Interviewer: The target is D,D-heptose 1,7-bisphosphate phosphatase from a Chloroflexota bacterium.

Target sequence: MPEARVPAVFLDRDGVINRRRPDHVKAWDEFEFLPGVLAALVTLRSMNTPVVVVTNQGVVGRGLLSAEALGRIHTRMLQTIRAAGGHVEAIYACLHAPADDCRCRKPAPALLQRASLDLGIELKASIMVGDSRSDVEAARAAGCRPVLISDSEPLDPDVVAVKDLAGAVALWRDLSAVGAASC

Starting minibinder: GIYRPNRDTGEIIFPEINKGHNGTPLEKVQAILADLRDDLKYARDLDRYIELVEEFIRLLPNYGLTPEEREDAIRQAREIIEEAEREKRRR

Co-folded model of the target and the binder:
């Protein structure tokens, strides 16, 4: 039997889950969870919200990091999240360098669309949390609501800005409550 | 490509092996500077972006550059900061 599509929370990795590095995260000891992220992921799990990571990892396409080493970093990230009580349903990553002119790198919507197809996600009832314009543009192109992590007021009036992932989760809780009440 | 974790273990398995790191210290630094320039196009918080580029300048001693190469890398990073500051003024 076909199952109804469900809303989800899409997360960028760098600048959302872990501290962004100017020279990329290339080893586990360079991966630092941002404050409050693990607790926010626990909250999302308690709400039965699927969490999907969507990330550009051009460090691989540039040859600065092997695909296997990226996989080991992501395995440790997922293990740490699980040990804290959170859950990530899947990771979708574009490994291409920007110059490769691929079809999957954000701001293209392909990773969000693929996750929707694979996991039965209703994109128009979902949010995409990122810290850059490429995340906002990918979300818009996919019909998903963008949420920007920023200390600054957004220039675009239809983009909601929050301070961190905990702020995005608070917004998500409000969006979920309004939708249920109005229907 | 696109990949997803193994459902049973959560382990991410890459079907195609990418080569590991390669290139000289200079080539690695130039690749990172190119990525920083590209990131400016999508930066929403320019103060935070500038701080990120300044952090790279502080990391440069870790890359094994000659003194001349390091001086040039610092100059390139400062040009990126100047471009970001100009973009801040336009916004």
């Amino acid at each position: 039997m076909p199952e109804a599509r469900v809303p989800a929370v899409f997360l960028d990795r760098d600048g959302v889950i872990n501290r962004r590095r100017p020279d990329h995260v290339k080893a586990w000891d360079e991966f630092e969870f941002l404050p409050g992220v693990l607790a926010a992921l626990v909250t999302l799990r308690s709400m039965n919200t699927p969490v999907v990571v969507v990330t550009n990892q051009g460090v691989v396409g540039r040859g600065l990091l092997s695909a296997e080493a990226l996989g080991r970093i992501h395995t440790r990230m997922l293990q740490t999240i699980r040990a804290a009580g959170g859950h990530v349903e899947a990771i979708y990553a574009c490994l291409h360098a920007p110059a490769d002119d691929c079809r999957c790198r954000k701001p293209a919507p392909a990773l969000l669309q693929r996750a929707s197809l694979d996991l039965g996600i209703e994109l128009k009832a979902s949010i995409m949390v990122g810290d850059s314009r490429s995340d906002v543009e990918a979300a818009r192109a996919a019909g998903c609501r963008p949420v920007l992590i920023s200390d600054s007021e957004p220039l675009d009036p239809d983009v909601v800005a929050v301070k961190d992932l905990a702020g995005a989760v608070a917004l998500w809780r409000d969006l979920s409550a309004v939708g249920a009440a109005s229907c | 490509g696109i990949y997803r974790p193994n459902r049973d273990t959560g382990e991410i398995i890459f079907p195609e092996i990418n080569k590991g790191h390669n290139g000289t210290p200079l080539e690695k630094v130039q690749a990172i500077l190119a990525d920083l320039r590209d990131d400016l196009k999508y930066a929403r918080d320019l103060d935070r972006y500038i701080e990120l580029v300044e952090e790279f300048i502080r990391l440069l001693p870790n890359y094994g550059l000659t003194p001349e190469e390091r001086e040039d890398a610092i100059r390139q990073a400062r040009e990126i900061i100047e471009e970001a500051e100009r973009e801040k003024r336009r916004r």

Designer: Every structure and outcome here is predicted, and none is measured.

Interviewer: Take binder edits G10→L, K41→E and L52→Y. G10 has no stable contact, K41's backbone hydrogen-bonds to target R133, and L52 rests against target R20, R21 and P22. Is predicted binding better, worse or the same?

Designer: Much worse. The variant cannot be placed reliably on the target, so no contacts explain the loss. The starting design remains the incumbent.

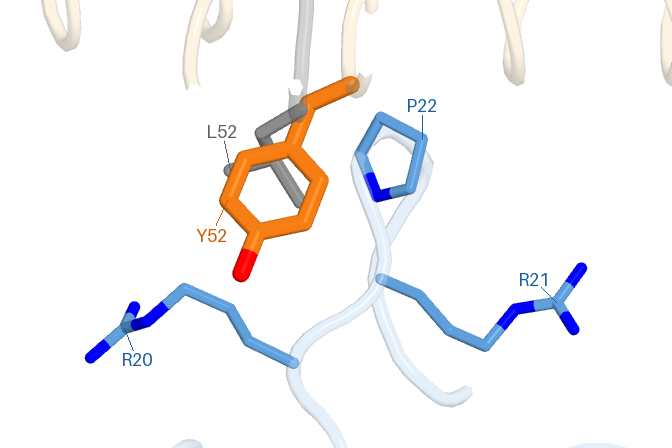
Binder edit L52→Y, with the old side chain gray, the new one orange, and target R20, R21 and P22 blue. Only one of the repeated predictions is pictured each time, with dashes for its possible hydrogen bonds; only those that persist from model to model count as bonds in the text.

Interviewer: Binder G1 grazes target residues around H96, H21 brushes target G63 and L64, and D35 hydrogen-bonds to target H24 and salt-bridges target R62. True or false: G1→L, H21→V and D35→E strengthen predicted binding.

Designer: False; it gets far weaker, with no dependable placement. Glutamate may overreach a site that fits aspartate, though that edit is not isolated.

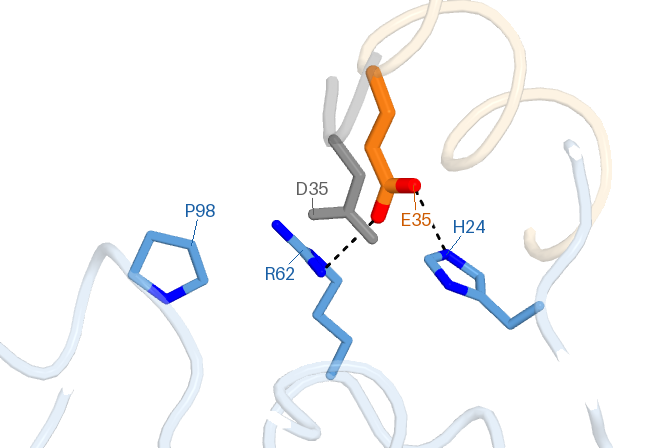
Binder edit D35→E with target H24, R62 and P98.

Interviewer: Briefly: G1→A, D35→H and R91→K, and binding? The first two revisit those sites, while binder R91 lies near the like-charged target R133.

Designer: They impair it severely in the prediction, and the placement is again uncertain. Histidine lacks the negative charge that pairs with target R62, a plausible cause.

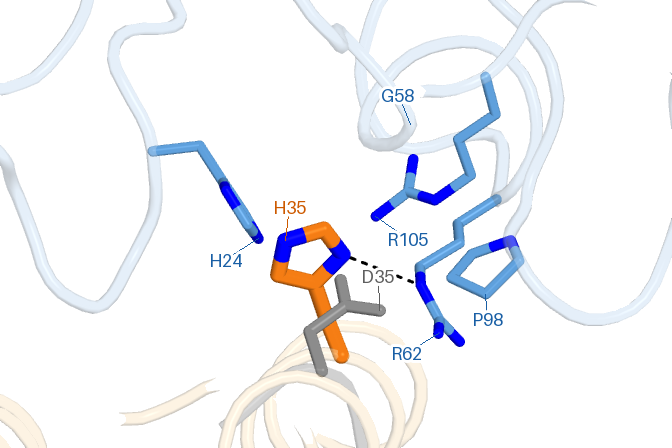
Binder edit D35→H with target H24, R62 and P98.

Interviewer: Binder N18 has no lasting contact. In helix 2, F56 covers target P22 and D23, and L59 meets the same proline. Is the N18→Q, F56→Y, L59→D variant better, worse or the same?

Designer: Predicted to be much worse, with no trustworthy arrangement. A charged aspartate probably makes a poor neighbour for the nonpolar proline ring, though the other edits may contribute.

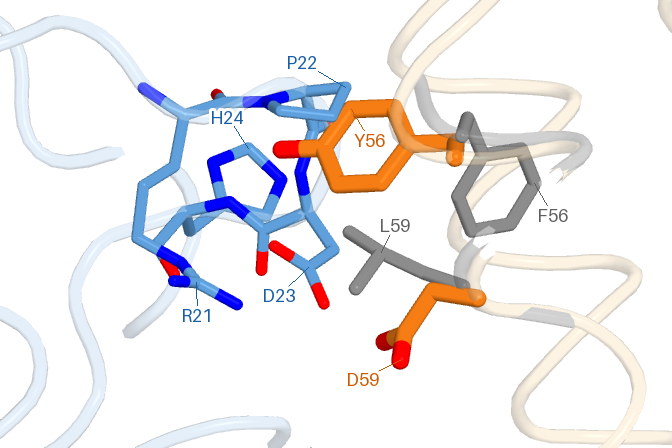
Binder edits L59→D and F56→Y, laid onto the earlier pose, with target R21, P22, D23 and H24.

Interviewer: In the binder's loops, G20 has no stable partner, while R44 lies against target S132, R133 and L148. True or false: G20→N and R44→E strengthen binding.

Designer: True, predicted binding improves greatly, and both enter the incumbent. N20 also lacks a partner. E44 touches target R133, L148 and L155 and hydrogen-bonds to the L155 backbone. Replacing a positive charge with a negative one beside R133 is the likely benefit, although the edits come as a pair.

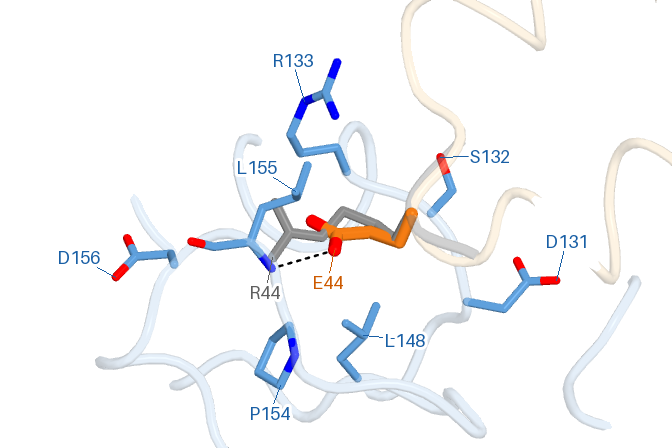
Binder edit R44→E with target S132, R133, L148 and L155.

Interviewer: Binder I2 touches target Y92. Y42, in helix 1, nestles against target P107, R133 and S134, with backbone hydrogen bonds to S132 and R133. Briefly: I2→R and Y42→I?

Designer: They sharply impair predicted binding. R2 holds no contact, and I42 keeps only the R133 backbone bond and the S134 contact. The binder shifts, bringing its E11 to target H74 and its I12 to target Y92. Lost packing may matter, but the blame cannot be divided.

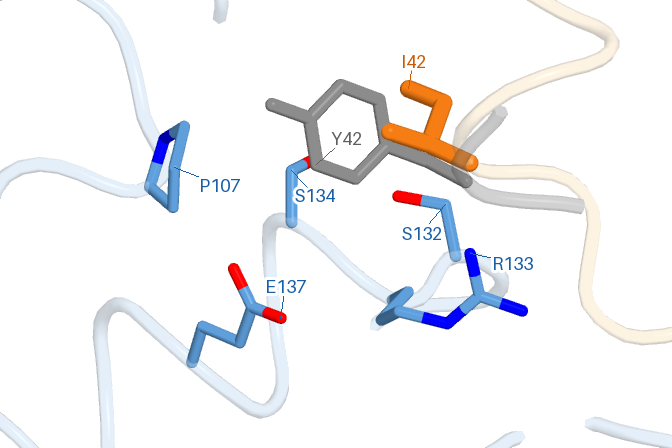
Binder edit Y42→I with target P107, S132, R133 and S134.

Interviewer: Y42→R, L52→G and E55→R change that tyrosine, the leucine beside target P22, and a glutamate salt-bridged to target R19. Better, worse or the same?

Designer: Far worse by prediction, with no credible placement. I infer that the new arginines are repelled by target R133 and R19, while glycine removes packing and loosens the helix.

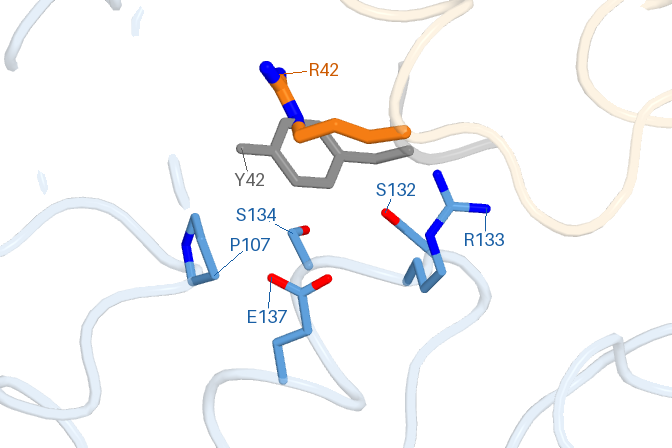
Binder edit Y42→R, laid onto the earlier pose, with target P107, R133 and S134.

Interviewer: Binder R4 hydrogen-bonds to target Y92 and pairs with target D118, while K41 and Y42 hold target R133 through their backbones. True or false: R4→M, K41→R and Y42→H strengthen binding.

Designer: False; predicted binding gets weaker. M4 only skims target I91 and A93, R41 loses contact, and H42 retains target R133 and S134. The binder moves, and its D38 loses a salt bridge to target R62. These losses may add up.

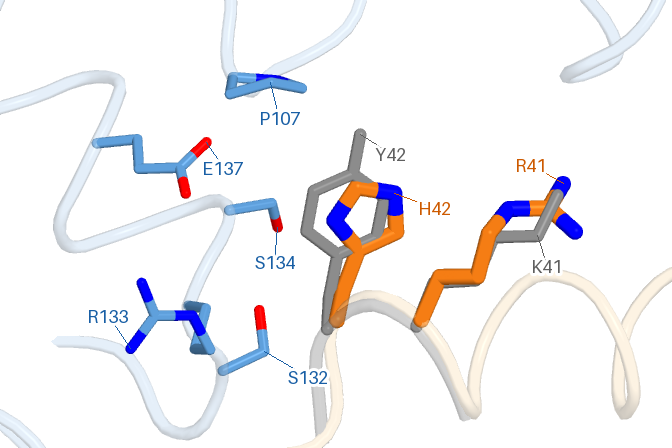
Binder edits Y42→H and K41→R with target P107, R133 and S134.

Interviewer: Binder I12 leans on target H74, and L52 on target R20 through P22. Briefly: I12→Y and L52→F?

Designer: No appreciable predicted effect, so neither is kept. Y12 hydrogen-bonds to target I91's backbone, and F52 keeps leucine's partners, suggesting room for a ring. Binder Y3 gains a backbone bond to target A93, perhaps offset by binder R4 approaching the positive target R114.

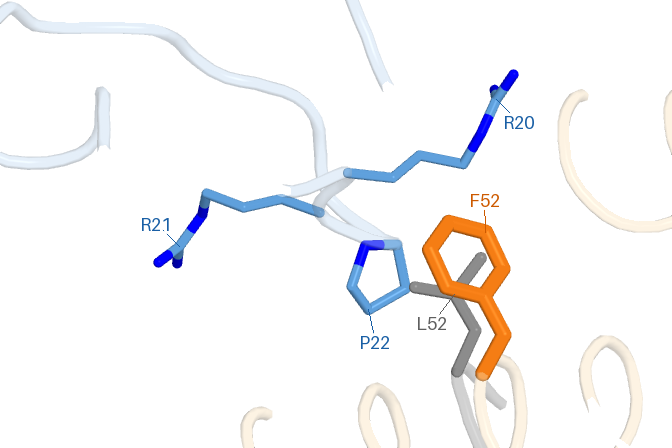
Binder edit L52→F with target R20, R21 and P22.

Interviewer: Binder F14 sits on target A67 and G71, and E44 on target R133, L148 and L155. Is F14→L with E44→D better, worse or the same?

Designer: About the same in the prediction, so the incumbent stays. L14 adds target L70, while D44 keeps the L155 backbone bond and adds target P154. Either acid seems to suit position 44.

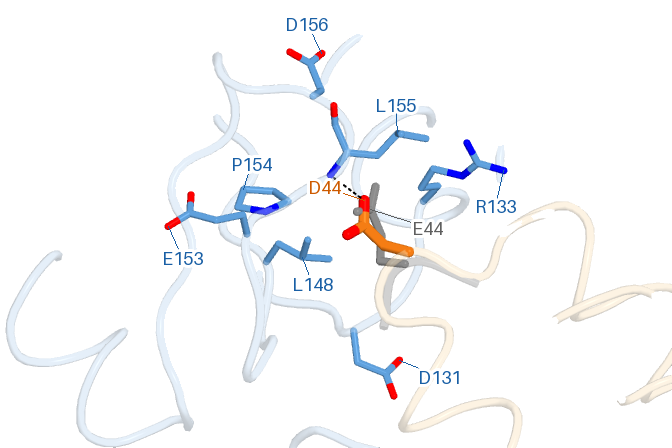
Binder edit E44→D with target R133, L148, P154 and L155.

Interviewer: True or false: F14→A, G23→L and F56→M strengthen binding. Binder F14 has those same contacts, loop residue G23 has no steady one, and F56 covers target P22 and D23.

Designer: True, predicted binding improves, and all three join the incumbent. A14 loses contact, L23 reaches target L64, and M56 keeps both partners. Binder Y3 gains a backbone bond to target A93. The new hydrophobic contact between leucines could explain the gain, but no edit is isolated.

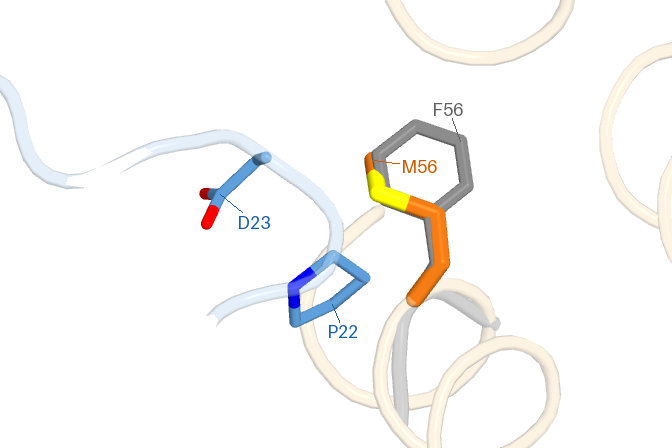
Binder edit F56→M with target P22 and D23.

Interviewer: Binder G1 makes only glancing contacts, R4 meets target Y92 and D118, and P5 touches target I91. Briefly: G1→N, R4→F and P5→W?

Designer: Essentially no predicted effect, and none is kept. N1's backbone bonds to target H96. F4 retains Y92 but loses the salt bridge, and W5 touches target L78 and E89 and pairs backbones with I91. Gains may balance losses.

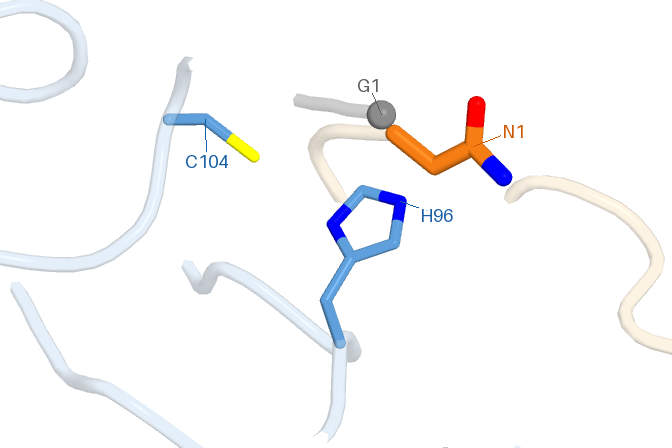
Binder edit G1→N with target H96 and C104.

Interviewer: Binder D8 has no regular partner, loop residue I17 fits against target V60, L95 and H96, and M56 against target P22 and D23. Is the D8→E, I17→H, M56→V variant better, worse or the same?

Designer: Predicted to be worse. E8 and H17 hold no contact, V56 reaches only P22, and binder D45 loses its bond to target D151's backbone. Polar histidine probably suits the largely hydrophobic patch poorly, and valine may be too short.

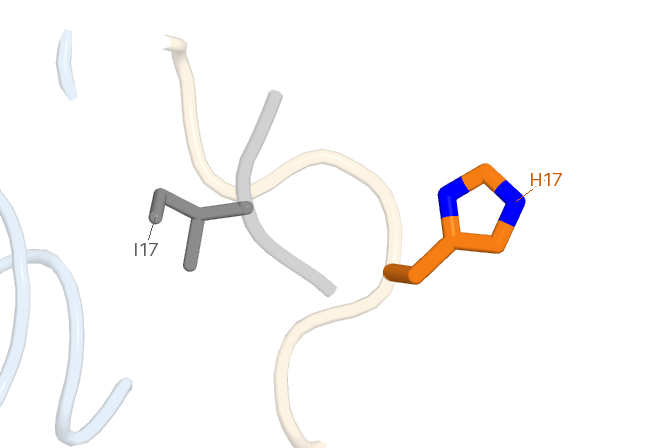
Binder edit I17→H, with the old binder laid onto the new pose and no target residue near enough to draw.

Interviewer: Binder N6 lacks a stable contact, T9's backbone bonds to target T75, and Y63 hydrogen-bonds to target D23 and K26. True or false: N6→D, T9→E and Y63→F strengthen binding.

Designer: False; predicted binding is essentially unchanged, and the incumbent stands. D6 stays free, E9 grazes target L78, R82 and V88, and F63 still rests on D23. The binder shifts, bringing its L59 onto D23 and breaking its Y3 bond to target A93. The hydroxyl at 63 appears dispensable here.

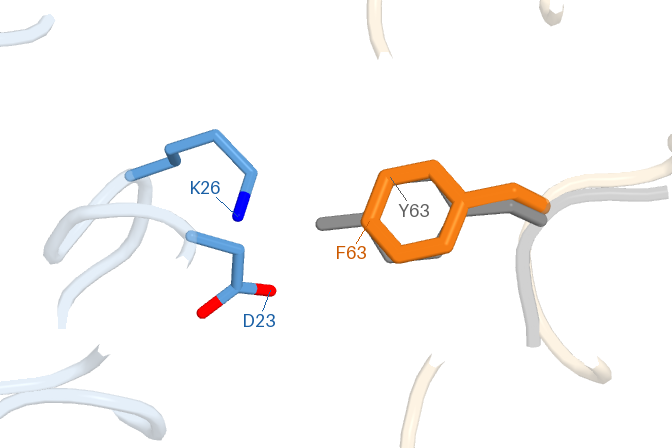
Binder edit Y63→F with target D23 and K26.

Interviewer: Binder I12 now touches target A67 and G71, and Y42 still meets target P107 and S132 through S134. Briefly: I12→M and Y42→Q?

Designer: No real predicted effect, so neither is kept. M12 just brushes A67. Q42 keeps the R133 backbone bond and adds one to S134's backbone, while binder K41 loses its bond to R133. The new bond may compensate for the lost ring, so 42 apparently need not be aromatic.

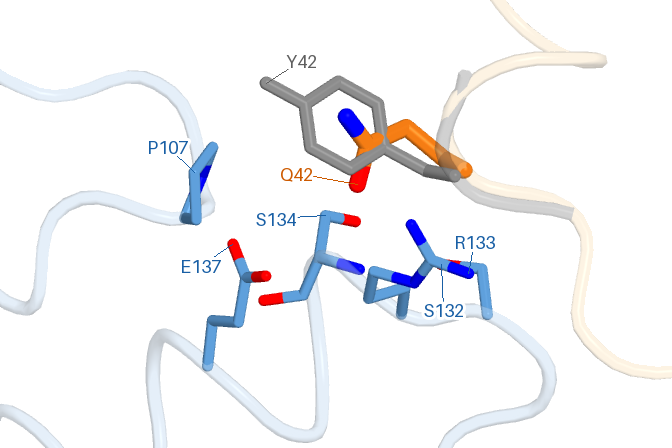
Binder edit Y42→Q with target P107, S132, R133 and S134.

Interviewer: Which design ranks best overall?

Designer: The one carrying F14→A, G20→N, G23→L, R44→E and F56→M, predicted to bind far better than the start: GIYRPNRDTGEIIAPEINKNHNLTPLEKVQAILADLRDDLKYAEDLDRYIELVEEMIRLLPNYGLTPEEREDAIRQAREIIEEAEREKRRR

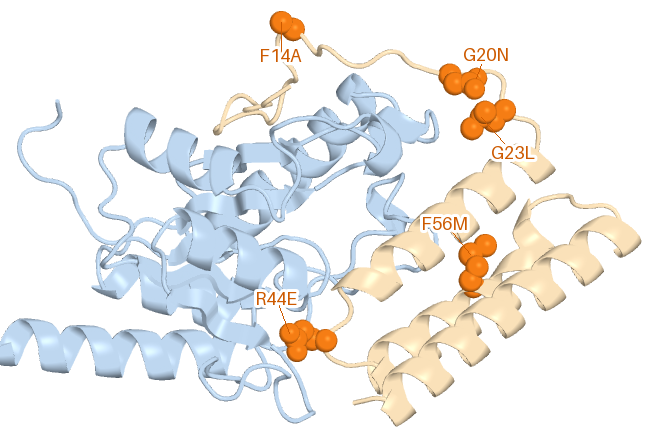
The final complex, with the target pale blue, the binder pale orange, and side chains that differ from the start as orange spheres.

Interviewer: What does this target want from a binder?

Designer: The predictions favor acids facing its arginines: binder D35 and D38 at target R62, E55 at target R19, and glutamate or aspartate at 44 beside target R133. They favor hydrophobic side chains around target P22, with leucine or phenylalanine at 52, methionine or phenylalanine at 56, and leucine at 59. Binder I2, I17 and L23 add nonpolar contacts near target L111, L95 and L64 respectively. Position 42 pairs backbones with target R133 and accepts tyrosine or glutamine, while 12, 14 and 63 tolerate some change.

Because the edits come in groups, the cautions are inferences. The predictions disfavor replacing binder D35, placing positive charges by the target's arginines, putting polar residues at 2, 17 or 59, and cutting 52 or 56 down to glycine or valine.